# Designing a minibinder against 3-hydroxyanthranilate 3,4-dioxygenase

This site on a eukaryotic 3-hydroxyanthranilate 3,4-dioxygenase posed a mixed chemical problem. Nonpolar side chains lay among charges of both signs, beside a strand with backbone groups available for hydrogen bonding. A binder had to cover the greasy patches without leaving polar groups stranded.

Target sequence: MLAEPINLQSWISENKDLLQPPVNNYCLHRGGATVMIVGGPNERTDYHVNQTPEYFHQIKGDMTLKVVDDGKFRDITIREGDSFLLPGNVPHNPVRYADTIGLVVEQDRPKGVNDKIRWYCSNCREIVHQVEFYCYDLGTQVKDAILAFDGDDEARTCKCGTYNYSRPN

Starting binder, 64 residues: SLSKKERDKKMKEMKKAIEEEGKKQNIILIDVDFMSREELKQLYKIISKRGYNARLKELYNILF

Predicted structure:
Amino acid sequence: MLAEPINLQSWISENKDLLQPPVNNYCLHRGGATVMIVGGPNERTDYHVNQTPEYFHQIKGDMTLKVVDDGKFRDITIREGDSFLLPGNVPHNPVRYADTIGLVVEQDRPKGVNDKIRWYCSNCREIVHQVEFYCYDLGTQVKDAILAFDGDDEARTCKCGTYNYSRPN
Amino acid sequence: SLSKKERDKKMKEMKKAIEEEGKKQNIILIDVDFMSREELKQLYKIISKRGYNARLKELYNILF
């Protein structure tokens, strides 16, 4: 038996407290694909490498998707109303602003296809640390990676001497 | 009255319990282990409106 459709505008009007800190992220649909609705503000320094594509759409306001595209750091502005498909294996870091609402679709990972969480040095842009895992519980596994990074002074120290942070300082 | 050590331990317990309850409610909590005391209080209020969790209520009453 299929679930009934969700009216996004009604859901948003009734659940605004989930689309801002301290929550920000809600899973609307799951099973084969994960459909998330995401508020803000939120900014971290970790980049995510997903071997499968991710779809982005901004319902309200703009976001910035920071990427490493063919070895170059770029900022992609996804404006209100925009639709964007990020191909697999592009490191990315979503920056979200207050009073914005986005929709993100990710797929369940094929077996043997791992994700990475990666930090680049704030000074020299070399990879300072990364972890690899099979993603089945996005929120928890990303959080655990960030928590481990925060607690590891060696992981946070670039060979250039710069100490790196899990959040902008 | 809890010591700082006991309060820190209970705070870790609450963060774990609230993460588990958030999953049941389809909330994706990436930041829970980095939240301040006040942010956790706000999160508890949001989560408790959406569903009852006896362990969370107990931990909230101990900590707040």

All structures and effects on binding described here were a computational model's estimates, not measurements.

The binder began with its first helix near target Asp137, Thr140 and Lys143, a long loop across the site, and its second helix over target Pro22. Each step tested one edit against the best design so far, called the reference.

## Step 1: phenylalanine in place of Ile46

With phenylalanine in place of binder Ile46, predicted binding was greatly reduced. The isoleucine, in the second helix, had rested against target Pro22 and Val23, whereas the variant could not be placed reliably on the target. A rigid aromatic ring was probably too bulky for this spot. The starting design remained the reference.

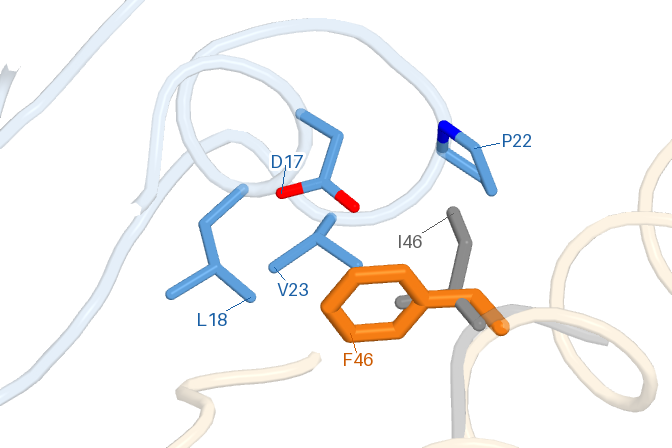
Phenylalanine in place of Ile46 near target Asp17, Leu18, Pro22 and Val23, with the old side chain gray, the new one orange and target residues blue. Dashes in these pictures mark polar contacts in a single prediction; only those that persist from model to model count as bonds in the text.

## Step 2: phenylalanine in place of Ile18

In the model, phenylalanine in place of binder Ile18 appeared to make a better binder. Neither side chain at this first-helix position touched the target consistently. Elsewhere, binder Ile27 exchanged target Leu18 for Tyr26, binder Ile28 reached target Gly139, and binder Glu19 lost its hydrogen bond to target Thr140. The ring may have altered the binder's internal packing and so repositioned the loop. This variant became the reference.

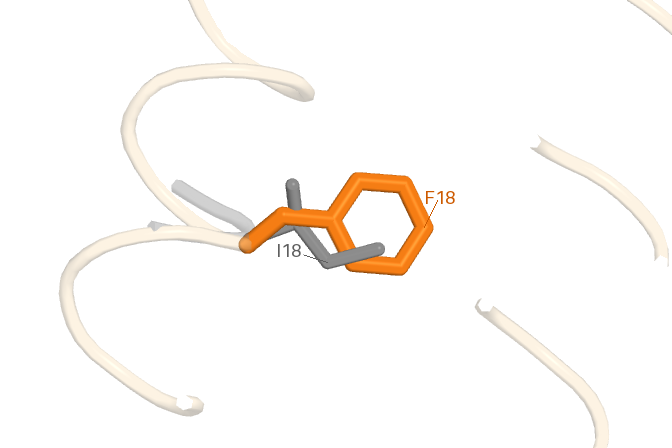
Phenylalanine in place of Ile18, with no target residue close enough to draw.

## Step 3: alanine in place of Gly51

With alanine in place of binder Gly51, computed binding remained comparable. This loop position, just past the second helix, had no lasting target contact in either form, so the added methyl group apparently had little to offer. Glycine stayed.

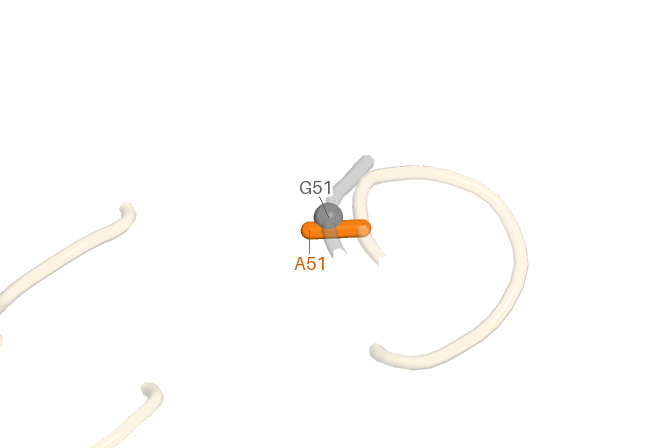
Alanine in place of Gly51, with no target residue in drawing range.

## Step 4: glutamate in place of Gln42

For glutamate in place of binder Gln42, the predicted result was parity with the reference. Both side chains leaned from the second helix onto target Pro22. Their similar shapes probably mattered more to that contact than the charge at the tip. The edit was not kept.

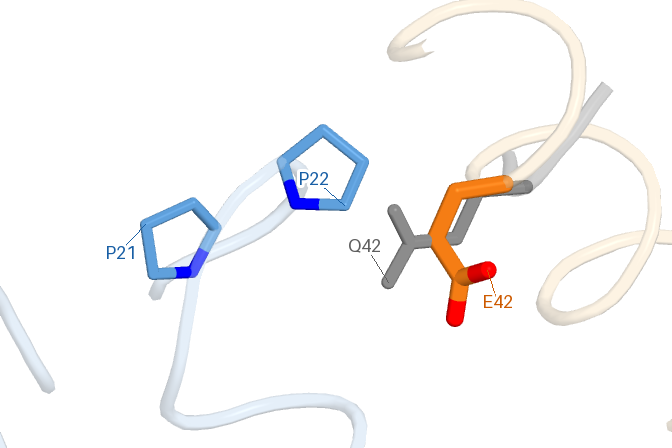
Glutamate in place of Gln42 beside target Pro21 and Pro22.

## Step 5: glutamate in place of Lys16

Predicted binding with glutamate in place of binder Lys16 was essentially unchanged. Neither residue engaged the target from this first-helix position, which plausibly explained why reversing the charge did so little. Lysine was retained.

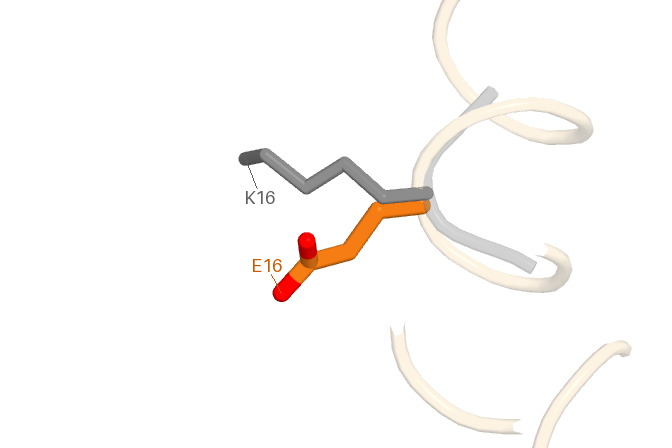
Glutamate in place of Lys16, with no target residue near enough to show.

## Step 6: valine in place of Ile28

Valine in place of binder Ile28 appeared to leave the modelled binder worse at binding. In the long loop, isoleucine had touched target Met36 and Gly139 while hydrogen bonding through the backbone with target Asn25. Valine kept Met36 and a backbone bond to Asn25, and lay against that asparagine, but no longer reached Gly139.

Nearby, binder Asn26 lost its hydrogen bond to target Tyr26, and other loop contacts shifted. Being one carbon shorter, valine probably filled the space less well. The reference stood.

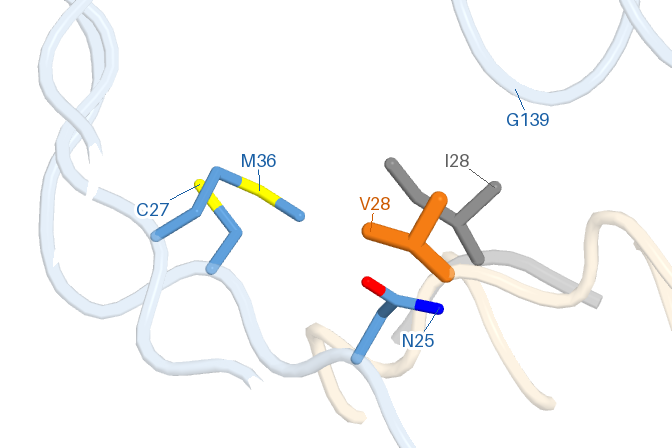
Valine in place of Ile28 among target Asn25, Cys27, Met36 and Gly139.

## Step 7: aspartate in place of Arg37

With aspartate in place of binder Arg37, computed binding improved. Neither residue, in the second helix, made a persistent target contact, although binder Glu19 regained its hydrogen bond to target Thr140. Aspartate often stabilizes the beginning of a helix and may have done so here, but the contacts did not establish a cause. The new reference carried both Phe18 and Asp37.

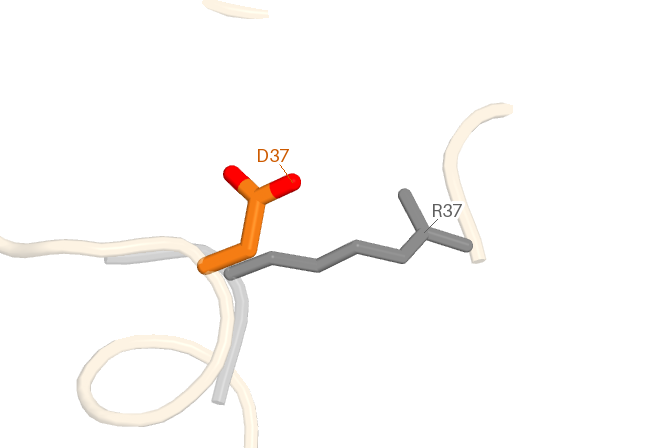
Aspartate in place of Arg37, with no target residue close enough to appear.

## Step 8: glycine in place of Asp31

For glycine in place of binder Asp31, the prediction was a loss relative to the reference. Aspartate had formed a salt bridge from the loop to target Arg167, while glycine made no regular contact. Contacts also rearranged around target Asn25 and Tyr26. Removing the charge pair and making the backbone more flexible could both have contributed. Aspartate stayed.

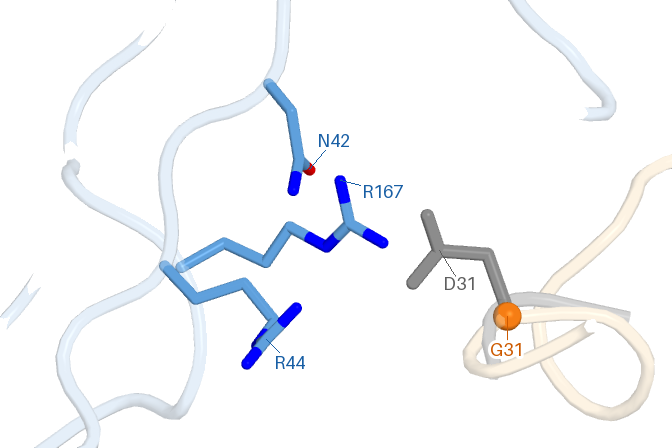
Glycine in place of Asp31 near target Asn42, Arg44 and Arg167.

## Step 9: leucine in place of Arg50

Predicted binding with leucine in place of binder Arg50 was reduced. From the end of the second helix, arginine had hydrogen bonded to target Asn15, paired with Asp17 and lain against Leu18. Leucine preserved only the nonpolar contact with Leu18, and binder Glu19 lost its bond to target Thr140. This patch seemed to need arginine's charged tip as well as its hydrocarbon stem, and the edit was dropped.

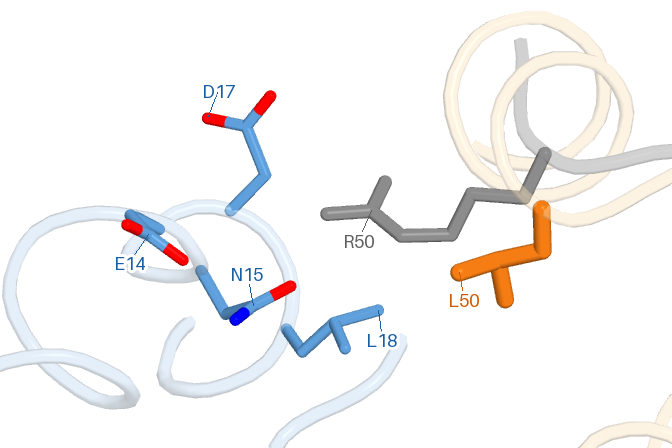
Leucine in place of Arg50 beside target Glu14, Asn15, Asp17 and Leu18.

## Step 10: glutamate in place of Gln42

Glutamate in place of binder Gln42, now tested alongside Asp37, left the modelled binder no better or worse. The contact with target Pro22 again survived. Binder Phe34 additionally touched target Asp150, without evident benefit. Glutamine was retained.

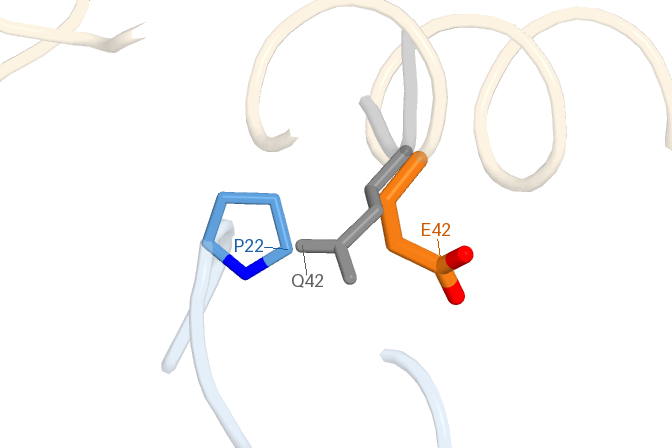
Glutamate in place of Gln42 next to target Pro22.

## Step 11: glutamate in place of Lys16

With glutamate in place of binder Lys16 in the updated reference, computed binding remained comparable. As before, neither side chain held any target contact, and the edit was not carried forward.

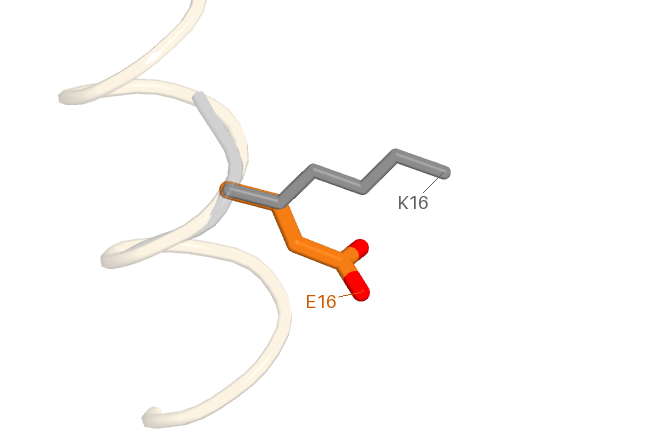
Glutamate in place of Lys16, with no target residue within drawing distance.

## Step 12: histidine in place of Phe34

For histidine in place of binder Phe34, the model indicated parity with the reference. Phenylalanine had reached from the loop to cover target Ile146 and Leu147. Histidine gave up those contacts and hydrogen bonded to target Asp150. Where a greasy patch bordered an acid, the polar interaction apparently compensated for the nonpolar ones. Phenylalanine stayed.

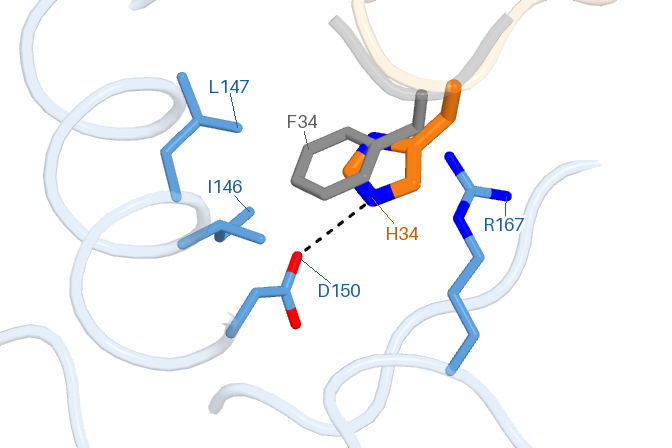
Histidine in place of Phe34 near target Ile146, Leu147, Asp150 and Arg167.

## Step 13: isoleucine in place of Asn26

Predicted binding with isoleucine in place of binder Asn26 fell sharply. This loop asparagine had lain against target Tyr26, hydrogen bonded to it, and paired backbone to backbone with target Cys27. The model found no dependable binding arrangement for the variant. Isoleucine lacks a polar side chain, and its branching near the backbone may also have disfavored the loop shape needed for strand pairing. The reference was unchanged.

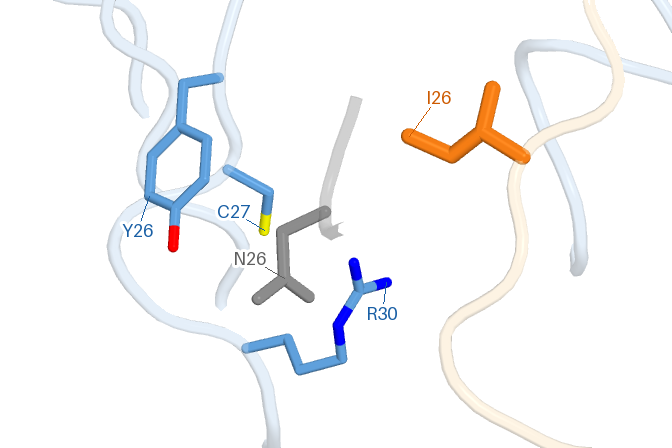
Isoleucine in place of Asn26, overlaid on the earlier design's pose, with target Tyr26, Cys27 and Arg30.

## Step 14: isoleucine in place of Lys23

In the model, isoleucine in place of binder Lys23 appeared to make a far worse binder. Lysine had extended from the first helix to form a salt bridge with target Asp137 and a hydrogen bond with Thr140. The shorter, uncharged isoleucine only grazed them. Binder Asn26 also lost its hydrogen bond to target Tyr26, and binder Ile28 lost touch with target Gly139, suggesting that the lysine had helped position the loop. Lysine was kept.

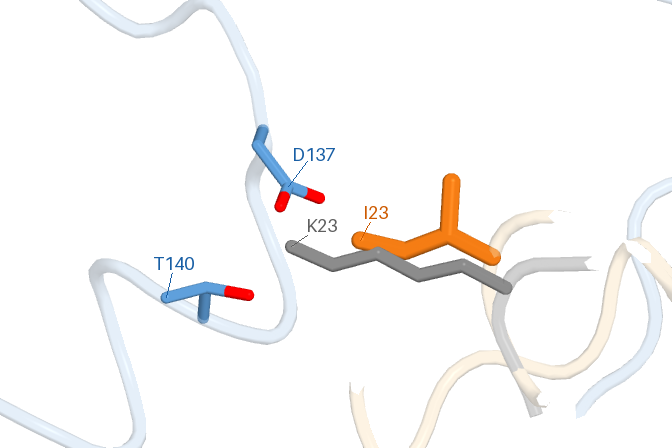
Isoleucine in place of Lys23 facing target Asp137 and Thr140.

## Step 15: arginine in place of Asp33

With arginine in place of binder Asp33, computed binding deteriorated. Both loop residues touched target Leu147, but the salt bridge moved from target Lys143 to Asp150. Binder Glu19 and Asn26 lost hydrogen bonds, and binder Ile30 left target Gly139. The new charge pair apparently could not offset these losses, perhaps because arginine also brought a like charge near Lys143. Aspartate stayed.

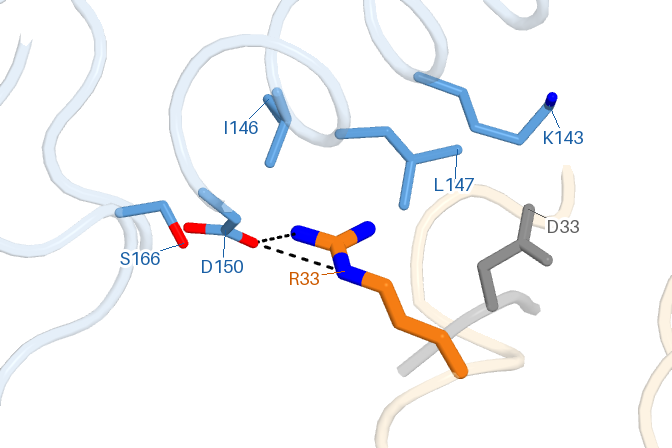
Arginine in place of Asp33 among target Lys143, Ile146, Leu147, Asp150 and Ser166.

## Step 16: glutamate in place of Ile30

For glutamate in place of binder Ile30, the predicted result was about level with the reference. The loop isoleucine had touched target Gly139, Val142 and Lys143. Glutamate kept only Gly139 among these, but formed a salt bridge with target Arg44, while binder Val32 and Asp33 settled against target Lys143. The gains and losses seemed to balance, and the edit was not adopted.

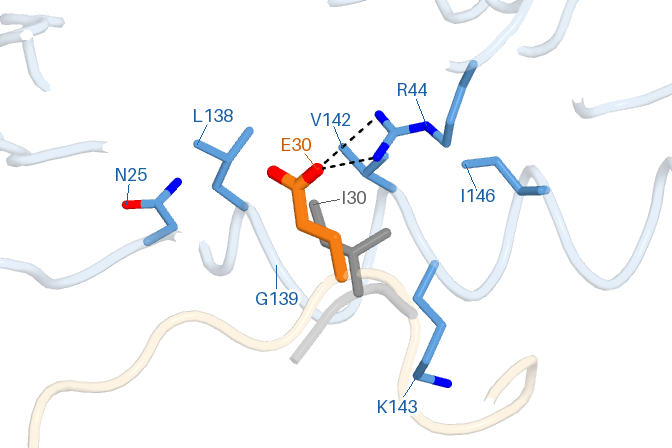
Glutamate in place of Ile30 among target Asn25, Arg44, Leu138, Gly139, Val142, Lys143 and Ile146.

## The resulting design

The best design was the reference from step 7, with phenylalanine in place of Ile18 and aspartate in place of Arg37. Its predicted binding was far better than the start's, and its interface was modelled with confidence.

Final binder: SLSKKERDKKMKEMKKAFEEEGKKQNIILIDVDFMSDEELKQLYKIISKRGYNARLKELYNILF

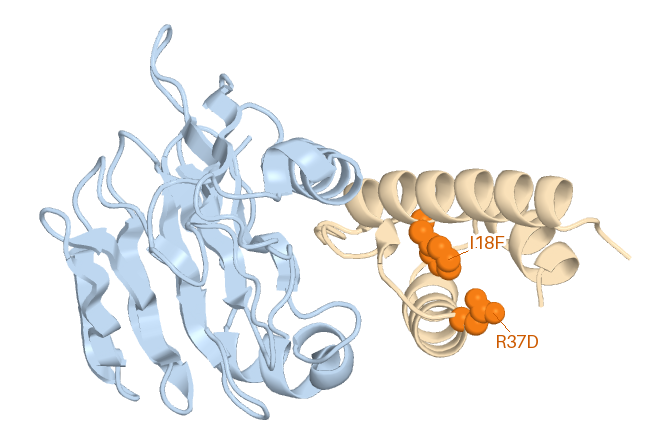
The whole final complex, with the target pale blue, the binder pale orange and the side chains that differ from the start as orange spheres.

## What this target wants from a binder

The predictions favored a binder loop that followed the target's strand, with asparagine at 26 against target Tyr26 and Cys27, and isoleucine at 28 reaching target Met36 and Gly139. They also favored compact, nonpolar isoleucine at binder position 46, over target Pro22 and Val23. Around these they favored complementary charges: binder Lys23 for target Asp137, binder Arg50 for target Asp17, and binder Asp31 and Asp33 for target Arg167 and Lys143.

The costliest predicted changes were an aromatic ring at binder position 46 and isoleucine at 23 or 26. Shortening 28, stripping the charge from 31 or 50, and reversing it at 33 were also disfavored. Binder positions 30 and 34 accepted either a nonpolar residue or a polar one with a nearby partner, and 16, 42 and 51 tolerated the edits tried. Both predicted gains, binder Phe18 and Asp37, lay outside the direct interface, suggesting that the residues supporting it deserved attention too.